The target is the head-tail connector protein from Ruminobacter sp.

Target sequence: MSVTLEEIRLYLRVDGNSDDSLIETLKDSAEQLCSDILRNDDHDVLYGTKYGKAAVLYAINYMYEHRTEADWSALKKSLRAMLSGARRESF

Starting nanobody, numbered sequentially along its chain: QVQLVESGGGLVQPGRSLRLSCAASGYSFSRRALAWYRQAPGKQRELVASISSSGSADYADSVKGRFTISRDNGKNTVYLQMNSLKPEDTAVYYCNVYYSEYWGQGTQVTVSS

Backbone model:
């Protein structure tokens, strides 16, 4: 259910496997950031939410493009909106 | 509350070795990529080494072959083994949960004769 290395390469439009170590690092960081927002460290919960996979991919792309100048507050705001959209709809 | 605490810095002569440690409290490293950065006076902070949750490591060209990053998830700790130290390695070294806002306070490494 989690994003695969191949899916991340496709999403980032990266050819070949020379960036695989970096991609694994970004996946680990994105998954944990999203899990922290959900307050649940079970990745099956993350990927079971409506926008969980999309939020992880969004975070990966953001981190890939903003390595040293990341605005963590802005990123968390975007992820929070993606991850809590289903909660507002499921009153 | 998340705290990252570095230790092991100091003054050493060129050619010697030093081992840095960084332990976390209030936070588990076990599924996290971890990094060491450094910042010399008047310079920008630069990435020195990173290590994925599975143990895959990457290094800046300037330290490749001399420095080794490692992790011990059981102790919630990341290490930087620094061999063949040069005066150019003089900097404050920071532990970071890679691609996150969590940073340590830094530990000074000075390489001087």
């Amino acid at each position: 259910m989690s994003v695969t290395l191949e899916e991340i390469r496709l999403y980032l439009r990266v050819d070949g496997n020379s960036d695989d170590s970096l991609i694994e690092t970004l996946k680990d960081s994105a998954e944990q950031l999203c899990s922290d927002i959900l307050r649940n460290d079970d990745h099956d919960v993350l990927y079971g939410t409506k926008y969980g996979k999309a939020a992880v991919l969004y975070a990966i792309n953001y981190m890939y493009e903003h390595r040293t100048e990341a605005d963590w507050s802005a990123l968390k705001k975007s992820l929070r909106a993606m991850l809590s959209g289903a909660r507002r709809e499921s009153f | 509350q998340v705290q990252l605490v570095e230790s092991g810095g100091g003054l050493v002569q060129p050619g010697r070795s030093l081992r840095l440690s960084c332990a976390a409290s209030g936070y588990s490293f076990s599924r996290r990529a971890l990094a060491w950065y450094r910042q010399a006076p008047g310079k920008q902070r630069e990435l020195v080494a990173s290590i994925s949750s599975s143990g895959s490591a990457d290094y800046a060209d300037s330290v490749k072959g001399r420095f080794t990053i490692s992790r011990d998830n059981g102790k919630n700790t990341v290490y930087l083994q620094m061999n063949s130290l040069k005066p150019e390695d003089t900097a404050v070294y920071y532990c970071n949960v890679y691609y996150s806002e969590y940073w340590g306070q830094g530990t000074q490494v000075t390489v001087s004769s």

All structures here are computed rather than measured, as is every verdict on whether a mutation strengthens, weakens or preserves binding.

Would the Ser100Glu/Glu101Gln variant be expected to bind less well than the starting design? Yes, less well. In the binder's CDR3, Ser100 only grazes target Trp72, while Glu101 rests against that ring and forms a salt bridge with target Lys76. The variant cannot be placed reliably on the target. Neutral glutamine would forfeit the salt bridge, though either mutation could be responsible.

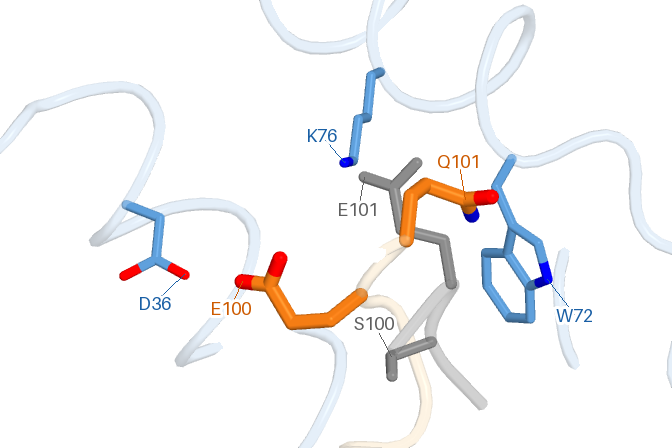
Ser100Glu/Glu101Gln near target Asp36, Trp72 and Lys76, with old side chains in gray, new ones in orange and target residues in blue. Dashes in these pictures mark polar contacts in a single prediction; some don't hold up in repeat predictions, and the text doesn't count them.

Does Tyr98Gln/Glu101Met sacrifice predicted binding strength? Yes, a great deal. Tyr98 in CDR3 lies against target Thr25 and makes a backbone hydrogen bond with target Ser29. No dependable binding position emerges for the variant, plausibly because it removes both an aromatic packing surface and the charge that pairs with target Lys76.

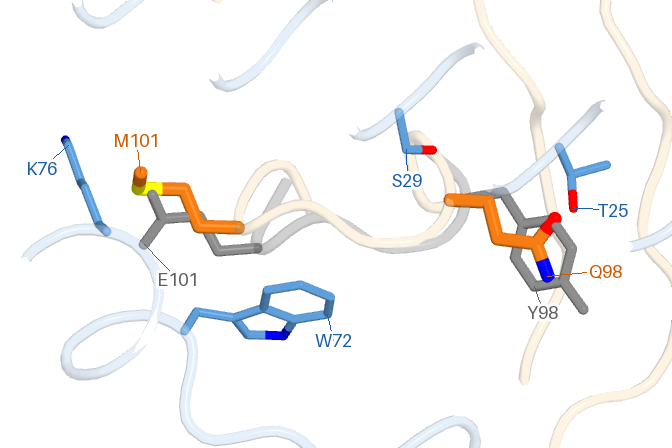
Tyr98Gln/Glu101Met with target Thr25, Ser29, Trp72 and Lys76.

How does Arg32Gln fare against the running best, still the starting design? It is predicted to fare worse. Arg32 in CDR1 leans on target Gln32 and forms a salt bridge with target Asp36. The variant's placement is uncertain, but glutamine presumably gives up that charge pairing without offering enough in exchange.

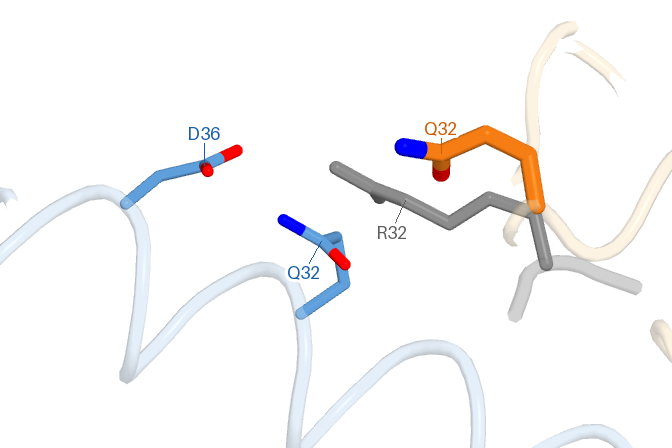
The binder's Arg32Gln beside target Gln32 and Asp36.

Does modelled binding get worse or better with Arg31Lys/Tyr99Asn? Much worse. Arg31 in CDR1 touches and hydrogen-bonds to target His43, and Tyr99 in CDR3 nestles among target Leu22, Leu26, Met63 and Arg67. The new contacts cannot be read with confidence. Small, polar asparagine seems a poor match for that largely hydrophobic patch, although the lysine may also contribute.

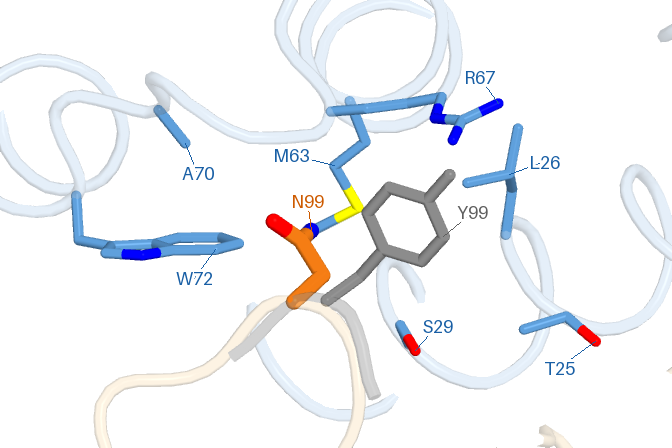
Tyr99Asn laid onto the earlier design's pose, near target Leu26, Met63, Arg67 and Trp72.

Is Tyr99Arg expected to make the binder stick better? No, it makes predicted binding far worse, and no reliable bound arrangement is found. Here the mutation at 99 stands alone. Burying a positive charge among the target's Leu22, Leu26 and Met63 is probably costly, especially next to its positively charged Arg67.

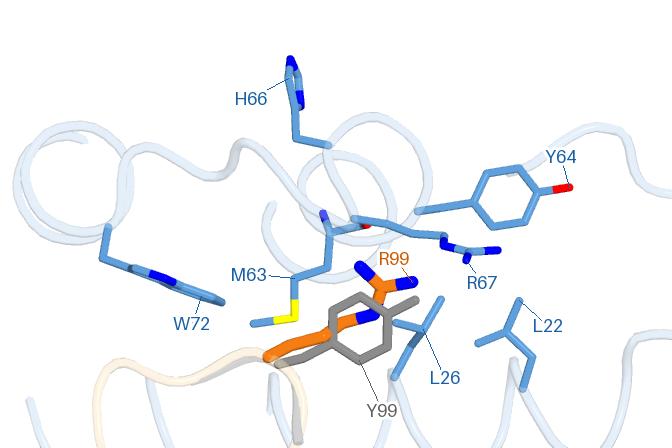
Tyr99Arg laid onto the earlier design's pose, near target Leu22, Leu26, Met63 and Arg67.

Does Ser52Asp/Tyr98Leu make this binder stickier? No, it is predicted to be far less sticky. Ser52 in CDR2 sits just within reach of target Glu24, Thr25 and Asp28, so aspartate there could be repelled by the two acids. Leucine may also fail to reproduce the fit of Tyr98 against target Thr25. Without a trustworthy model of the complex, both remain inferences.

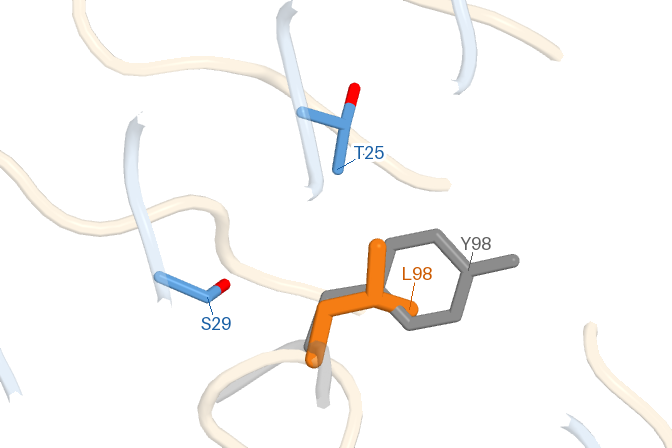
Tyr98Leu beside target Thr25 and Ser29.

Would the Glu101Tyr variant bind less well than the running best? Yes, according to the prediction, which leaves its position on the target unresolved. Tyrosine could in principle lie against target Trp72 as glutamate does, but it cannot form the salt bridge to target Lys76. This single mutation suggests that the negative charge matters.

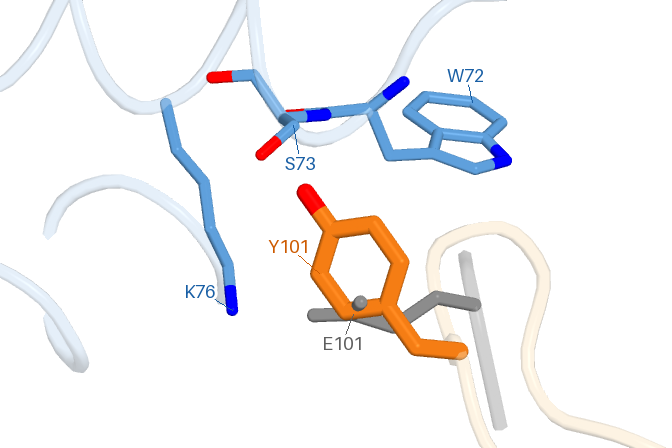
Glu101Tyr with target Trp72, Ser73 and Lys76.

Does Ser56Ala/Tyr99Met sacrifice binding strength? No, predicted strength improves, and this becomes the running best. Met99 keeps tyrosine's contacts with target Met63 and Arg67, and trades target Leu22 and Leu26 for Trp72. In CDR2, Ser56 skims only target Ser21, whereas Ala56 also brushes Glu24 and Thr25. Flexible, nonpolar methionine plausibly suits the hydrophobic patch, but the gain belongs to the pair.

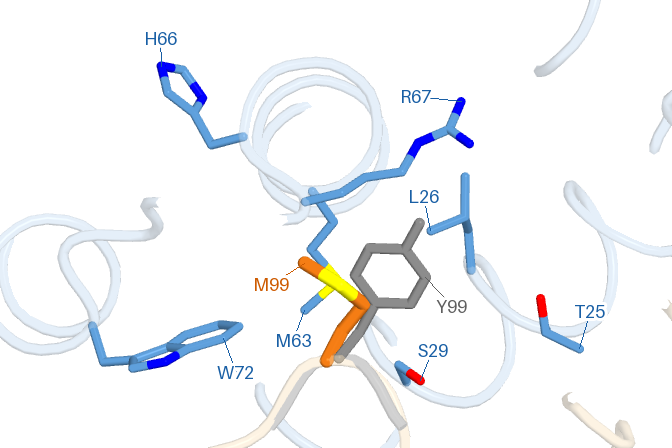
Tyr99Met among target Leu26, Met63, Arg67 and Trp72.

How does Ser52Ala fare compared with this new running best? About equally in the prediction, so serine stays. Ser52 now hydrogen-bonds to target Glu24 and sits against Glu24 and Thr25. Alanine keeps the packing without the bond, which suggests that a compact fit matters more here than the hydroxyl.

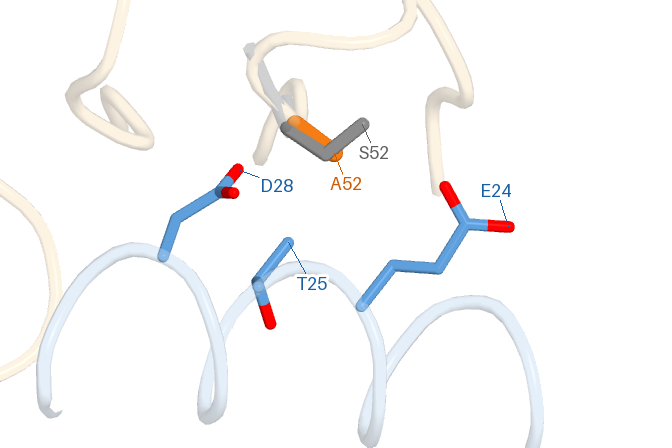
Ser52Ala facing target Glu24, Thr25 and Asp28.

Does binding get worse or better with Ser28Thr? Worse, the prediction says. Ser28 in CDR1 hydrogen-bonds to Asp41 in a target loop, while threonine makes only glancing contact there. Threonine also has a hydroxyl, but its branched shape may orient it poorly, with nothing gained in return.

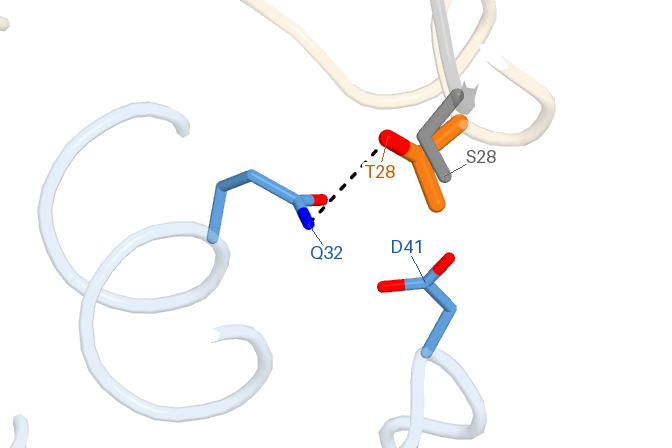
Ser28Thr near target Gln32 and Asp41.

Does Ser50Thr/Ser52Leu help the binder stick to the target? No, computed binding worsens. In CDR2, Ser50 lightly touches target Thr25, and Ser52 fits against target Glu24 and Thr25. Both replacements are larger and may crowd this helix, though the variant has no convincing placement to confirm it.

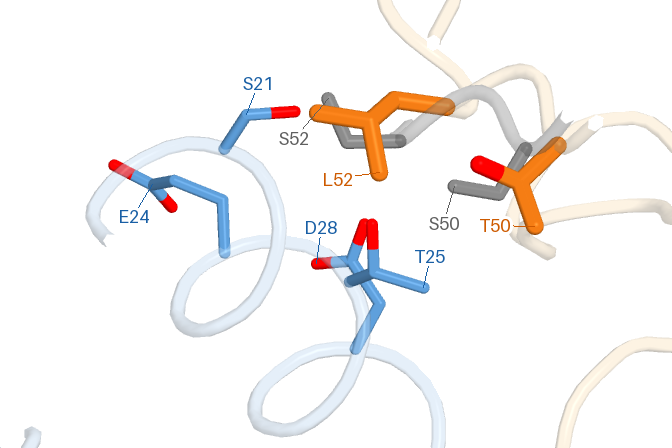
Ser50Thr/Ser52Leu with target Ser21, Glu24, Thr25 and Asp28.

Is the binder predicted to be stickier with Arg31His/Ser52Asn? No, less sticky. His31 loses arginine's hydrogen bond to target His43 and merely grazes target Asp28 and Gln32. Asn52 still meets target Thr25 but lets go of Glu24, and the bond from binder Ser28 to target Asp41 also disappears. These lost polar contacts probably add up.

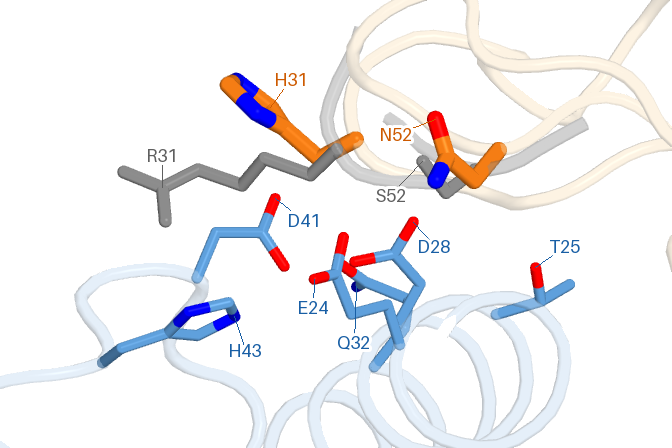
Arg31His/Ser52Asn with target Glu24, Thr25, Asp28, Gln32, Asp41 and His43.

Would the Ser54Met/Tyr98Thr variant be expected to bind less well than the running best? Yes, far less well. Ser54 in CDR2 hydrogen-bonds to target Glu24, and Tyr98 now lies across target Thr25 and Leu26 while keeping its backbone bond with Ser29. Where the variant would sit is unclear. Methionine has no hydroxyl to offer the acid, and threonine is probably too short to cover the surface beneath the ring, so both mutations may contribute.

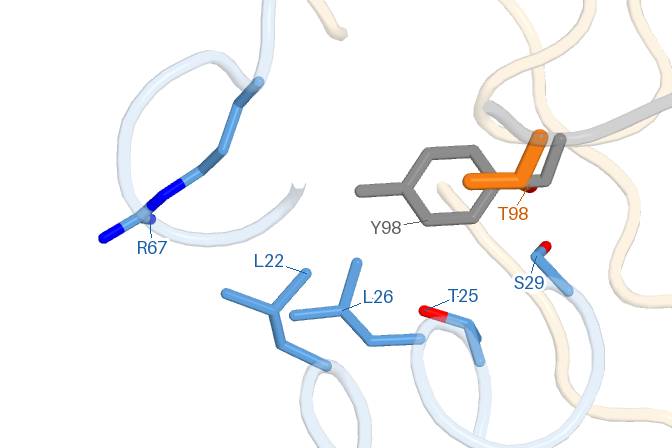
Tyr98Thr with target Leu22, Thr25, Leu26, Ser29 and Arg67.

Does Ser28Arg/Ser52Asn sacrifice predicted binding strength? Yes, it does. Arginine might seem a natural partner for target Asp41, yet Arg28 finds no lasting contact, and serine's hydrogen bond is lost. Asn52 again keeps target Thr25 and loses Glu24. Either loss could explain the decline.

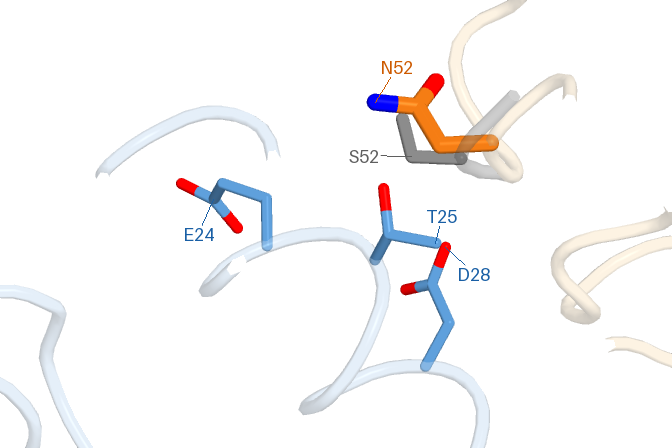
Ser52Asn facing target Glu24, Thr25 and Asp28.

How does Ser28Gln/Arg32Ile fare compared with the running best? It is predicted to fare far better, and both mutations are carried forward. At the mutated positions the contacts actually thin out. Binder Gln28 only skims target Asp41, where serine made a hydrogen bond, and binder Ile32 still leans on target Gln32 but has no salt bridge to Asp36. The new contacts appear elsewhere in CDR1, where Tyr27 settles against target Gln32 and Asp36. The pair may let the loop rearrange so that this ring reaches the helix, more than repaying the lost bonds, though this step cannot show which mutation is responsible.

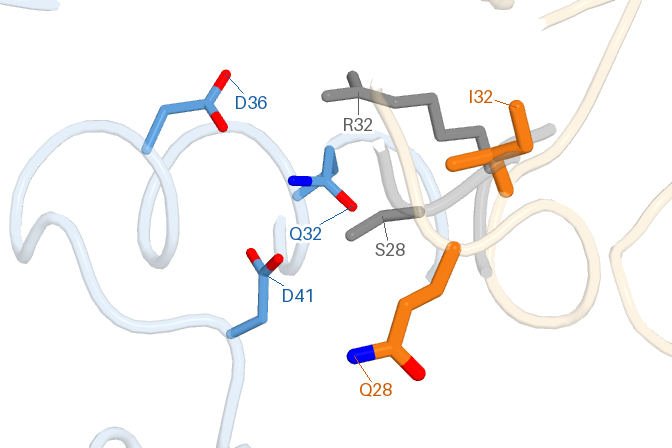
The binder's Ser28Gln/Arg32Ile near target Gln32, Asp36 and Asp41.

Does modelled binding get worse or better with Asp58Asn? Better, and this variant becomes the running best. Asp58 in CDR2 hardly reaches target Ser21, whereas Asn58 rests against it and forms a hydrogen bond. Asparagine is nearly the same size as aspartate, but it is neutral and can donate hydrogen bonds as well as accept them. Shedding a negative charge may also ease the approach to a target helix that carries Glu24 and Asp28.

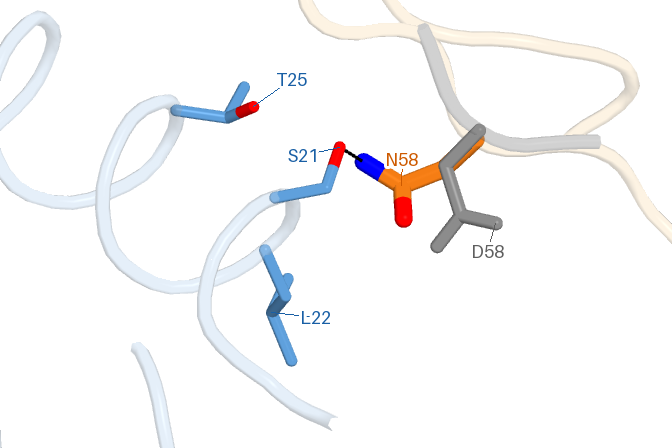
Asp58Asn beside target Ser21, Leu22 and Thr25.

Does Tyr27Ser make the binder stick better to the target? No, it makes predicted binding worse. In the running best, Tyr27 lies against target Gln32 and Asp36 and also hydrogen-bonds to Asp36. Serine holds no stable contact with the target, presumably because its hydroxyl sits too close to the backbone to span the gap. Binder Tyr98 picks up a contact with target Leu22, but that appears too little to compensate.

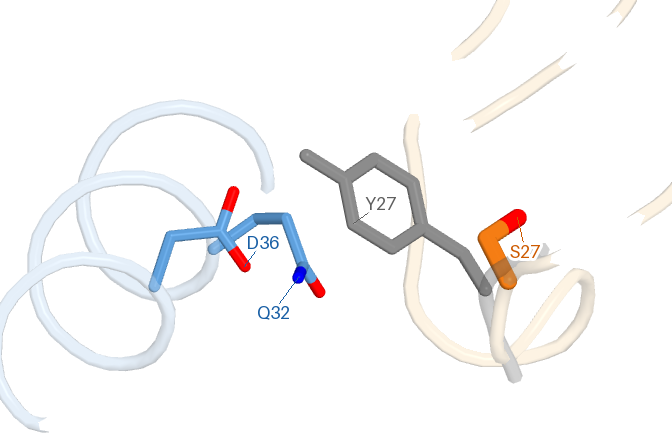
Tyr27Ser near target Gln32 and Asp36.

Does Leu34Phe/Ser100Leu make this binder stickier? No, it is predicted to be far less sticky. Position 34 in CDR1 has no consistent contact with the target as either leucine or phenylalanine. Leu100 exchanges serine's light touch on target Trp72 for packing against target Gln32 and Leu33, and binder Tyr102 gains a hydrogen bond to target Asp36. These added contacts do not explain the large drop. One possibility is that the bulkier side chains disturb the shape of the binder's own loops.

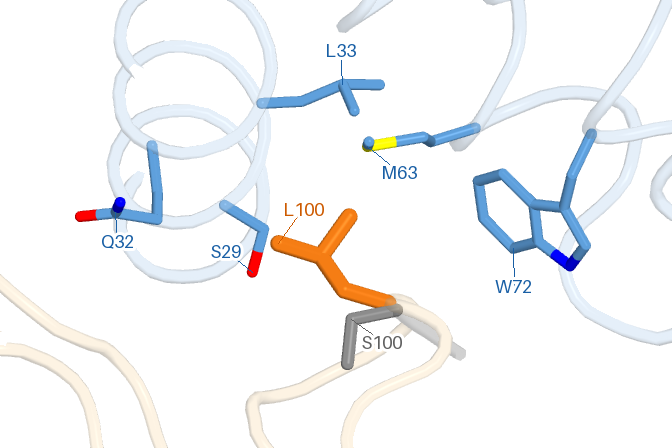
Ser100Leu among target Ser29, Gln32, Leu33, Met63 and Trp72.

Would the Tyr98Phe variant be expected to bind less well than the running best? Yes, less well, so tyrosine stays. Phenylalanine keeps the contact with target Thr25 and the backbone hydrogen bond with Ser29, but it meets target Leu22 in place of Leu26. The two side chains differ only by a hydroxyl, which may help seat the ring, although it makes no evident hydrogen bond of its own to the target.

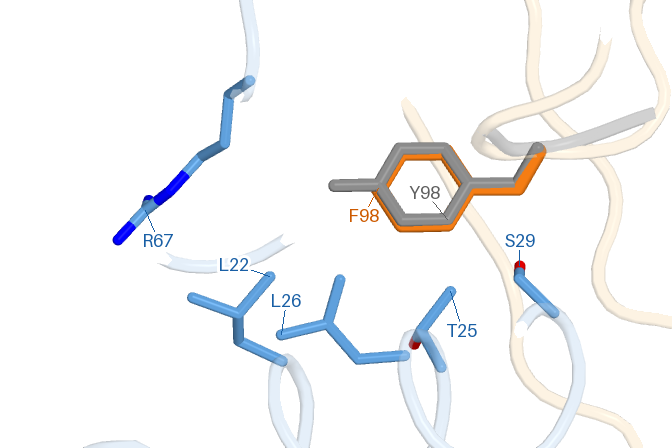
Tyr98Phe with target Leu22, Thr25, Leu26, Ser29 and Arg67.

Which design comes out best overall? The one carrying Ser28Gln/Arg32Ile/Ser56Ala/Asp58Asn/Tyr99Met. It is predicted to bind far better than the starting nanobody, and its interface is modelled with confidence.

Final sequence: QVQLVESGGGLVQPGRSLRLSCAASGYQFSRIALAWYRQAPGKQRELVASISSSGAANYADSVKGRFTISRDNGKNTVYLQMNSLKPEDTAVYYCNVYMSEYWGQGTQVTVSS

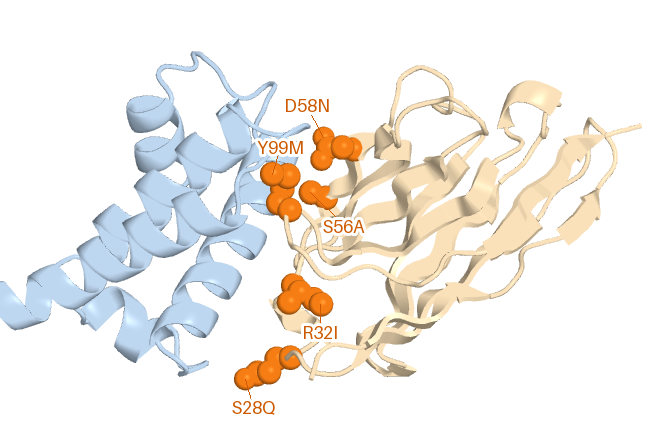
The whole final complex, with the target in pale blue, the binder in pale orange and the side chains that differ from the start as orange spheres.

What does this target want from a binder? The predictions favor one that lays all three CDRs along the target's helical stretch from Ser21 to Asp36, with CDR3 also reaching Met63, Arg67, Trp72 and Lys76. In CDR3 they favor tyrosine at 98 over target Thr25 and Leu26, a sizeable nonpolar side chain such as methionine at 99, and glutamate at 101 to pair with target Lys76.

In CDR1, they favor tyrosine at 27 against target Gln32 and Asp36, together with the combination of Gln28 and Ile32. Binder Arg31 is retained and ends up hydrogen-bonded to the backbone of target Asp41, while Ala33 fits against target Thr25 and Asp28. In CDR2, they favor small, uncharged side chains: serine or alanine at 52, serines at 53 and 54 bonding to target Asp28 and Glu24 respectively, and Ala56 and Asn58 around target Ser21, which also forms a backbone hydrogen bond with binder Ala57.

The predictions argue against a positive charge at 99, losing the acid at 101, shortening Tyr27, or replacing Tyr98, even with phenylalanine. Larger or acidic side chains at 52 and 100 also look best avoided, though these appear only alongside other mutations.